# Fitting an antibody to the surface of a DUF1353 protein

The antibody Fv studied here covers a patch of strands, loops and helices on a DUF1353 domain-containing protein, where nonpolar side chains lie among acidic and other polar groups. All structures and binding outcomes described are computer predictions, not measurements.

Target sequence: MARILTKLINVDIDYAYSQIHEPFVVQLDELKKAGLADTITIPAGFVHDYESVPLFKGTSKTGGVVHDYLCRADSVPLVTKKLAADCYFEVMESSDQTKATGKLQLARFWLRRWAKYVVVVVAPGYFHKHKVLATYEEMAG

Starting design: VH: EVQLVQSGAEVKKPGSSVKVSCKASGYTFTKSWMHWVRQAPGQGLEWIGEILPSKGITKYNQKFKDRATLTVDKSTSTAYMELSSLRSEDTAVYYCARTLLFYYPYGLAVWGQGTLVTVSS VL: DIQMTQSPSSVSASVGDRVTITCKASQSIQYNLAWYQQKPGKSPKLLIYKGGTLQSGVPSRFSDSGSGTDFTLTISSLQPEDFATYFCQQSFDYPLTFGGGTKVEIK

A model of the two together, with the target as the first chain:
């Protein structure tokens, strides 16, 4: 189960993207299982779109931020595509368990969580695709 | 080209306020954070805060939050930094600056020429 | 606040020398460091940011290394135009903070 160690402080900057305003710290069992440091700290100023898959945009803000970060070629630690997806699943699972009000909703969240996981695992474009050198002018135009 | 052009030098008395302007050109002013940084004589650089012009959202260095006010005029693509209750230790060159990179909002790539503010009795 | 400590405070060097400047953060900032050059009476100029990326127009003789807390700026062969003050800056957390600077002077 993921442990969210700090509050996600987020500011919308345009129609598609947001920026975090404080370092966001998450402890992830999947990183520990992989023999990596089990805590990530996403730096202040990180720009993300919450979800890598548009059809699921906004359905798990915390999971989307973690996945977007771990898909970067400059994440700390560096992870595989599958490990980034496994961490995404773990964060969504933790969030879904705190939000569910009964067994039926837990089952619906489980199905949605697996649907999101399958998309991010199989989608070829999302793991290495956030350009780190894109300018505001390039993104605005 | 991207340019940041600041207002001219000012001499102020203790207890007064100063408002420095920074006119931006060559980019989409409303979609990029504008930063303010100062440099006292013989000292290093000190971050004052930032503003997102499109939404007026600000983040201040806690040291300045009670005295500094960042604003923008979107119609003229101009950012303003106002510092109130001036003291002699506020004597510094004040810079506006911005980043160019979207996914890497680190590093202030474009700087204004600086505005010397002198606070003296 | 994250404190940035630069050393040395000044360096006396000749054209062609290799110059090394260090910057230490009071806590891990991962790779979130930038380097600036400032000449007297001028605004700072961005040289390098996160991951050793050179700003456009910056000569390849400038490089950096390090991660976490300890960082190094290297000028591989000092040129006459490189005599200036150099600052590091972290962008890991607010407030953004700068090192105290290192003045590179002609010997």

Binder residues carry H: or L: for the heavy or light chain, while target residues have no prefix. Numbering is sequential along each chain.

At the start, CDR-H3 lays aromatic side chains against Tyr17, Val47, Arg72 and Met139. CDR-H1 meets Gln19 and Tyr136, CDR-H2 covers Val11, Ile13 and His21, and the light chain reaches the loops bearing Pro23, Pro43 and Asp74.

## The loops around Asp74 and His21

The first variant changes H:Lys55 to Arg and H:Tyr104 to Arg. The lysine only grazes Asp12, whereas the tyrosine rests against Arg72, Asp74 and Val132. The pair is expected to hurt greatly, and no reliable bound arrangement emerges. Replacing a ring with a positive charge beside Arg72 may be responsible, although the mutations are not tested separately.

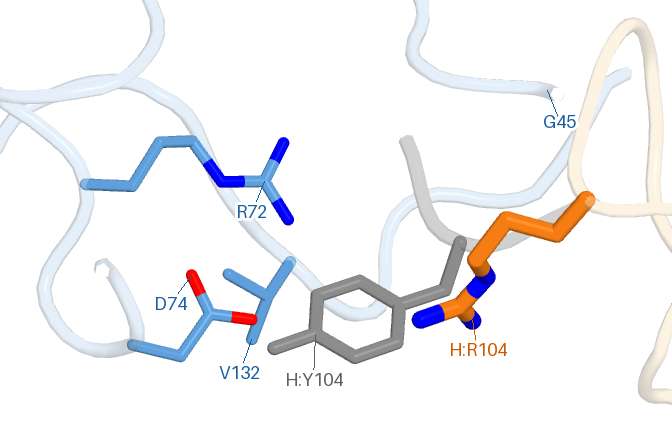
H:Tyr104 to Arg is overlaid on the earlier pose, with the old side chain gray, the new one orange, and target residues including Arg72, Asp74 and Val132 blue. Each close-up shows one of several predicted models, with close polar atoms joined by dashes; the text goes by what most predictions agree on, which may be fewer bonds.

Next come H:Ser54 to Thr and L:Tyr94 to Leu. The serine brushes Ile13, and the tyrosine sits against His21 and Ala44. This variant is expected to hurt. Its placement is uncertain, but leucine may be a poor substitute for a broad, flat ring against His21.

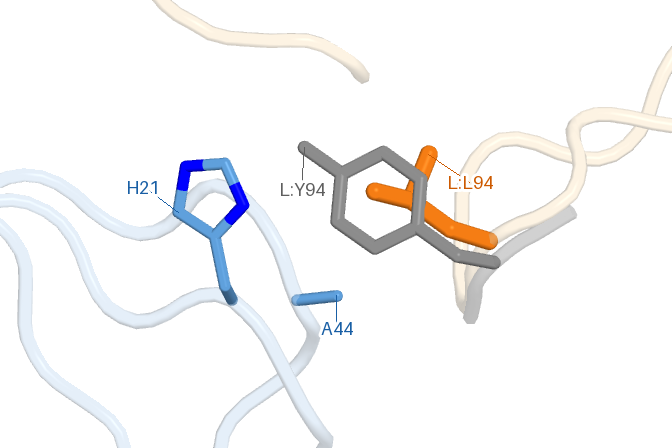
L:Tyr94 to Leu is shown beside His21 and Ala44.

Another variant combines H:Lys31 to Val, H:Arg98 to Tyr and L:Lys50 to Asn. H:Lys31 lightly touches Tyr136 and Ala140, while H:Arg98 and L:Lys50 form salt bridges with Glu137 and Asp74, respectively. The combination is expected to hurt severely, leaving no dependable pose. Every mutation removes a positive charge, which plausibly spoils the match to these acidic groups.

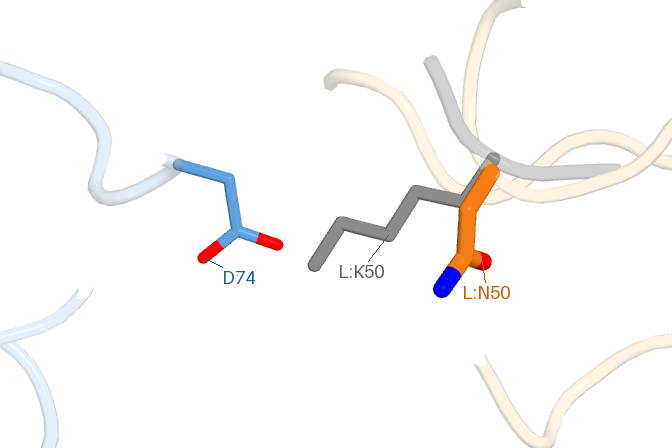
L:Lys50 to Asn is overlaid on the earlier pose near Asp74.

## The Tyr136 helix and the central strands

Still from the starting design, a variant takes H:Phe29 to Arg, H:Pro53 to Thr and H:Leu101 to Asn. Only the leucine has a steady target contact, with Leu133. These mutations are expected to help and are carried forward. H:Arg29 reaches Ala140, H:Asn101 hydrogen-bonds to the Ala134 backbone and through its own backbone to Tyr136, and H:Thr53 stays clear. Elsewhere, H:Lys31 gains a salt bridge to Asp14 and L:Tyr94 a hydrogen bond to Gln19, while H:Phe102 and L:Gln30 lose hydrogen bonds. The benefit may lie in this wider rearrangement.

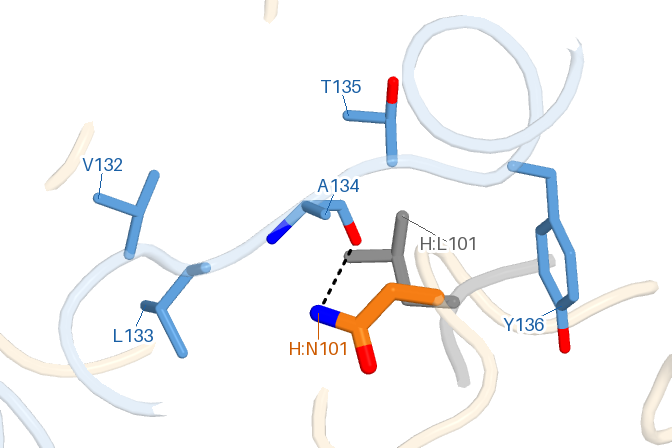
H:Leu101 to Asn is shown along the target segment from Val132 to Tyr136.

The following variant returns H:Arg29 to Phe and changes H:Trp33 to Ile and L:Phe92 to Leu. The arginine touches Ala140, the tryptophan covers Ile13 and Gln19, and L:Phe92 lies on Pro23, Thr41 and Pro43 while its backbone bonds to Ala44. This is expected to hurt badly. No trustworthy complex results, though smaller aliphatic side chains probably cannot cover what the rings do.

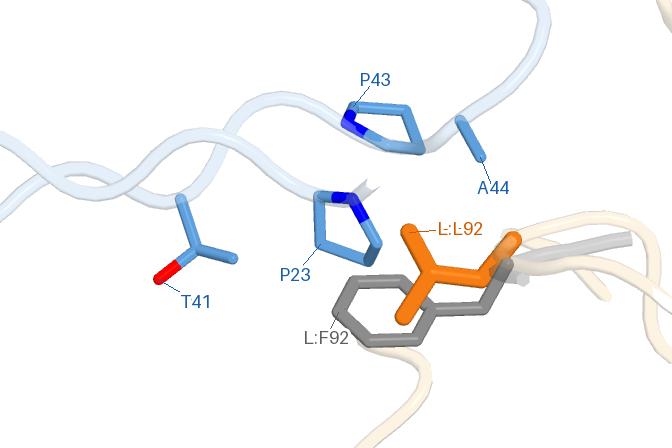
L:Phe92 to Leu is overlaid on the earlier pose among Pro23, Thr41, Pro43 and Ala44.

A single mutation, H:Phe102 to Tyr, adds a hydroxyl to a ring surrounded by Ile13, Tyr17, Val47 and Tyr136. It is expected to hurt. The tyrosine hydrogen-bonds to Asp14 but leaves Val47 and Tyr136, the binder shifts, and H:Tyr103 loses its backbone bond to Val47. Accommodating a polar group in this largely nonpolar site seems to cost more than the new bond returns.

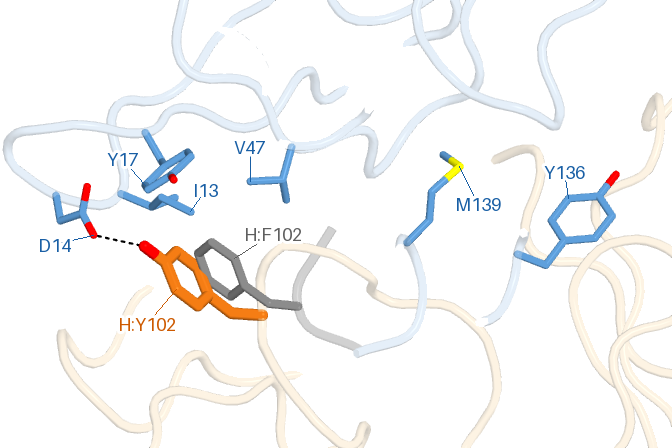
H:Phe102 to Tyr is shown with Ile13, Asp14, Tyr17, Val47 and Tyr136.

## The surface beside Arg72

One variant brings together H:Lys59 to Phe, H:Arg98 to Leu and H:Tyr104 to Trp. The lysine skims His21, the arginine touches Tyr136 and pairs with Glu137, and the tyrosine lies on Phe46 and Arg72 while bonding to Asp74. The set is expected to make little difference. H:Phe59 covers Val11 and His21, and H:Trp104 adds Pro43, Tyr69 and Val132. Extra packing may offset the lost bonds to Glu137 and Asp74.

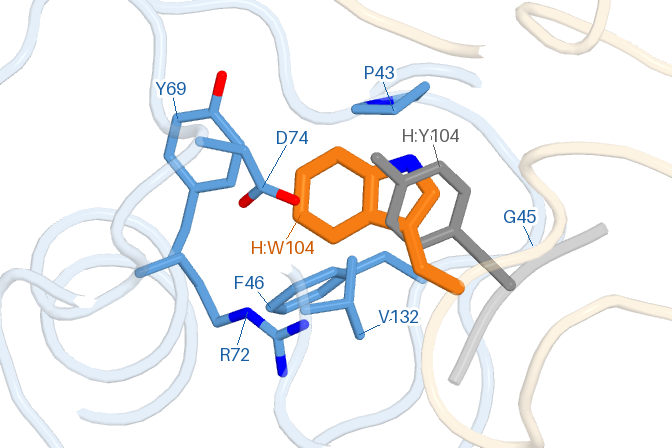
H:Tyr104 to Trp is shown with Pro43, Phe46, Tyr69, Arg72 and Val132.

The next changes are H:Asn101 to Ser, H:Tyr103 to Phe and H:Tyr104 to Phe. The asparagine bonds to Ala134 and Tyr136, H:Tyr103 contacts Val47 and Met139, and H:Tyr104 meets Phe46, Arg72 and Asp74. Predicted binding is about the same. The serine makes only glancing contact, but H:Phe103 lies on Tyr17 and Val47, and H:Phe104 on Arg72 and Asp74. The rings appear to matter more than their hydroxyls.

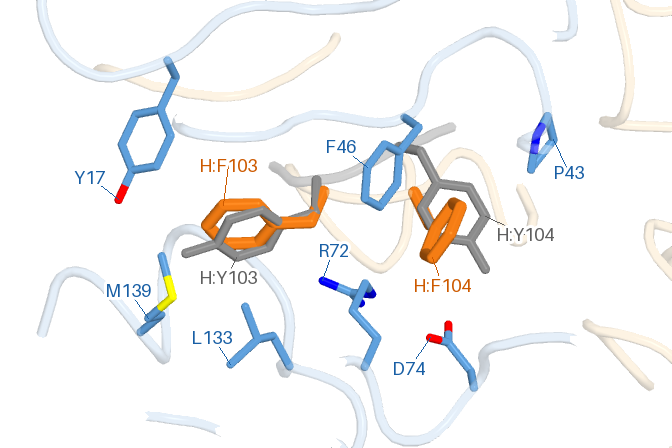
H:Tyr103 to Phe and H:Tyr104 to Phe are shown with Tyr17, Phe46, Arg72, Asp74 and Met139.

## Around Ile13 and His21

H:Ile57 to Val and H:Lys59 to Leu alter residues that rest on Ile13 and graze His21, respectively. Together they are expected to help, and both join the best design so far. Valine keeps the Ile13 contact and leucine settles against His21, although H:Tyr104 leaves Arg72. A snugger nonpolar fit is a possible reason, but neither mutation can be credited alone.

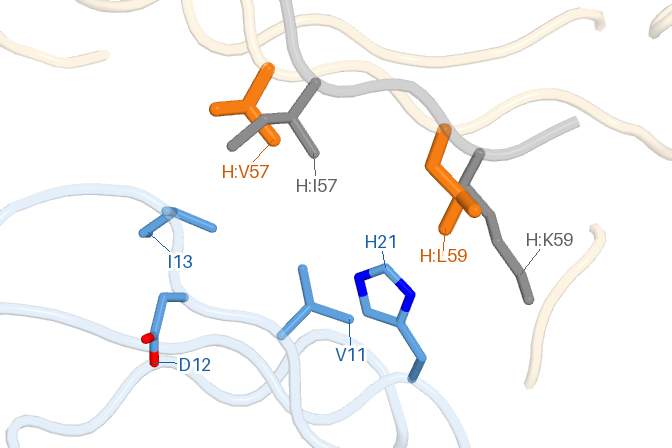
H:Ile57 to Val and H:Lys59 to Leu are shown with Val11, Asp12, Ile13 and His21.

On this new background, H:Leu59 to Asn accompanies H:Phe102 to Tyr. The leucine contacts His21, and the phenylalanine sits among Ile13, Tyr17, Val47 and Tyr136. The pair is expected to hurt greatly, and the binder cannot be placed with confidence. Both contacts become more polar, and the earlier single mutation suggests that the tyrosine bears part of the blame.

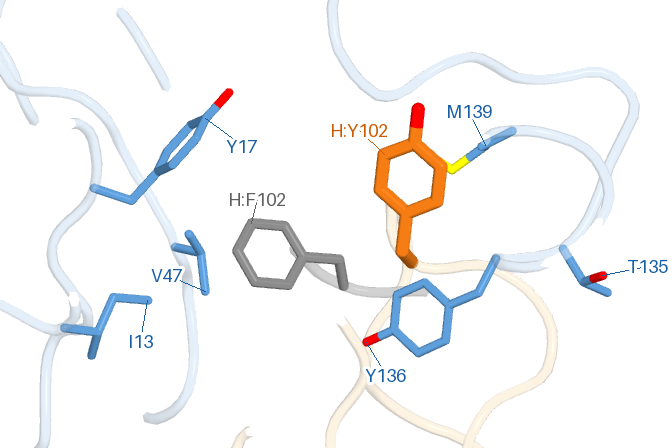
H:Phe102 to Tyr is overlaid on the earlier pose among Ile13, Tyr17, Val47 and Tyr136.

Another pair is H:Ser32 to Tyr and L:Tyr94 to Thr. The serine abuts Tyr136, while L:Tyr94 bonds to Gln19 and covers His21, Ala44 and Gly45. This variant is expected to hurt severely and has no reliable pose. Crowding at Tyr136, loss of the light-chain ring, or both could explain it.

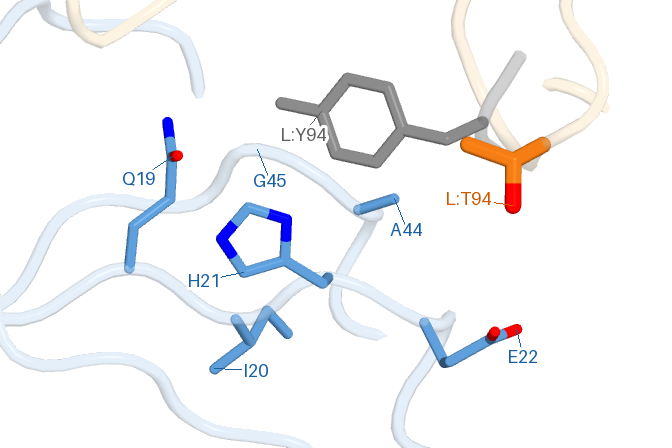
L:Tyr94 to Thr is shown with Gln19, His21, Ala44 and Gly45.

## The target's C-terminal segment and the flanks of CDR-H3

H:Thr30 to Leu enlarges a residue with no lasting target contact. It is expected to neither help nor hurt, and is not kept. Leucine does reach Met139 and Ala140, but this contact may be too peripheral to add much.

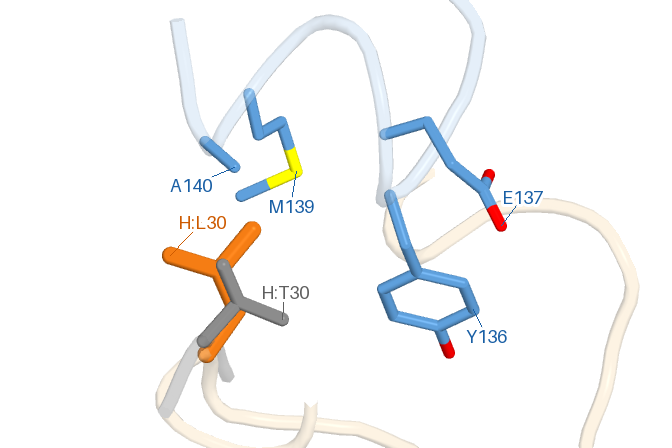
H:Thr30 to Leu is shown near Tyr136, Met139 and Ala140.

H:Leu59 to Trp and H:Leu100 to Phe replace a leucine on His21 and another that brushes Thr135 and Tyr136. These mutations are expected to hurt. Tryptophan adds Val11 and a hydrogen bond to His21, and phenylalanine covers Tyr136, Met139 and Ala140. However, H:Ser32 loses Tyr136, H:Leu52 loses Ile13, and H:Tyr104 loses its bond to Asp74, suggesting that the added bulk disturbs the surrounding fit.

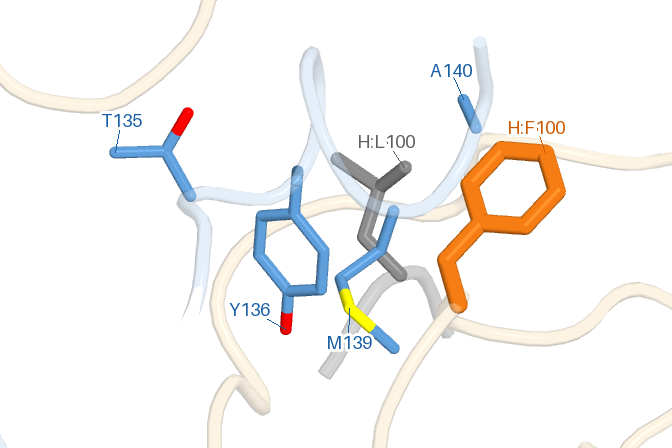
H:Leu100 to Phe is shown with Thr135, Tyr136, Met139 and Ala140.

A further variant takes H:Asn101 to Leu, H:Pro105 to Gln and H:Tyr106 to Ser. In the best design so far, the asparagine only grazes Tyr136, the proline rests on Gly45, and the tyrosine bonds to Asp74. Little change is expected. Leucine meets Thr135, glutamine keeps Gly45, and serine loses touch with the target. These positions seem tolerant, perhaps aided by a new bond from H:Tyr103 to Tyr17.

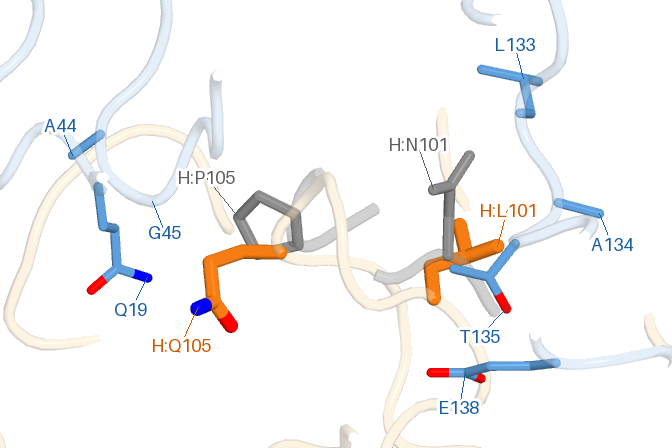
H:Asn101 to Leu and H:Pro105 to Gln are shown with Gly45, Ala134 and Thr135.

H:Leu59 to Lys and H:Tyr106 to Ala alter the packing on His21 and the hydrogen bond to Asp74. The pair is expected to be roughly neutral. Lysine scarcely reaches His21 and alanine makes no steady contact, but H:Tyr103, H:Tyr104 and L:Gln30 gain packing that may compensate. Neither replaced side chain appears essential.

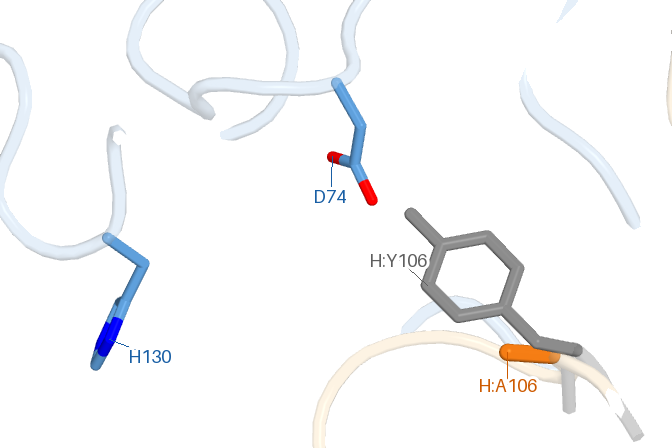
H:Tyr106 to Ala is shown near Asp74 and His130.

H:Thr99 to Met replaces a residue that hydrogen-bonds to Tyr136. The mutation is expected to help and is retained. Methionine itself has no steady target contact. Instead, H:Leu100 gains Thr135, H:Asn101 gains Ala134 and H:Tyr103 bonds to Tyr17, while some contacts with Arg72 and Asp74 disappear. The contacts give no direct explanation, though CDR-H3 may adopt a more suitable shape.

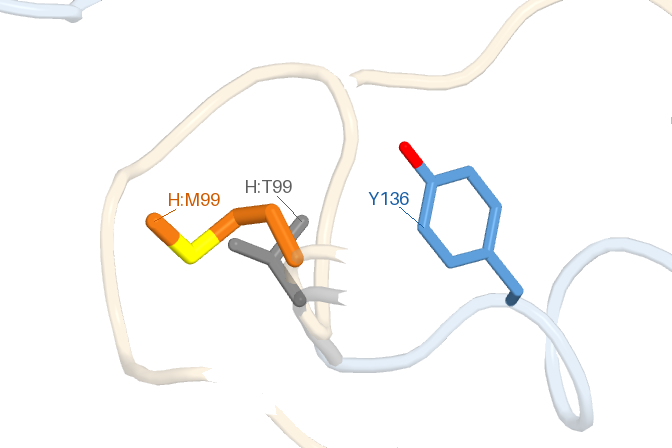
H:Thr99 to Met is shown beside Tyr136.

## The interface as a whole

The best design overall carries H:Phe29 to Arg, H:Pro53 to Thr, H:Ile57 to Val, H:Lys59 to Leu, H:Thr99 to Met and H:Leu101 to Asn. It is predicted to bind far better than the start, with a confidently modelled interface.

Final design: VH: EVQLVQSGAEVKKPGSSVKVSCKASGYTRTKSWMHWVRQAPGQGLEWIGEILTSKGVTLYNQKFKDRATLTVDKSTSTAYMELSSLRSEDTAVYYCARMLNFYYPYGLAVWGQGTLVTVSS VL: DIQMTQSPSSVSASVGDRVTITCKASQSIQYNLAWYQQKPGKSPKLLIYKGGTLQSGVPSRFSDSGSGTDFTLTISSLQPEDFATYFCQQSFDYPLTFGGGTKVEIK

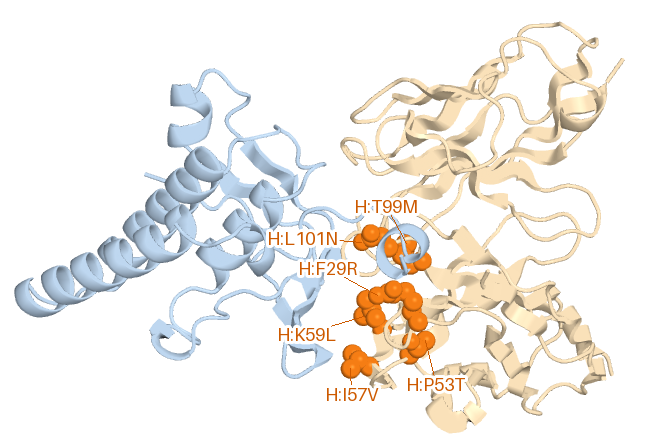
The final complex shows the target in pale blue and the binder in pale orange, with side chains that differ from the start as orange spheres.

The predictions favor an aromatic core. H:Phe102 suits the site formed by Ile13, Tyr17 and Val47 better than tyrosine does. H:Tyr103 on Val47 and H:Tyr104 beside Phe46 and Arg72 tolerate other rings. H:Trp33 over Ile13 and Gln19, L:Phe92 on Pro23 and Pro43, and L:Tyr94 at Gln19 and His21 also seem worth keeping, although that evidence comes from combined mutations.

Around this core, the predictions favor H:Met99, the only beneficial mutation tested alone. As parts of groups, they also favor H:Arg29 at the Tyr136 helix, H:Asn101 along the Leu133 and Ala134 backbone, and the modest aliphatic side chains of H:Val57 and H:Leu59. Lysines facing Asp14 and Asp74 are probably useful too.

The changes to avoid appear to be swapping core rings for smaller or charged side chains, removing several positive charges at once, and adding bulk beside Tyr136 at H:Ser32 or H:Leu100. Extra contacts at the rim do not by themselves improve predicted binding, and the fit of the central rings should take priority.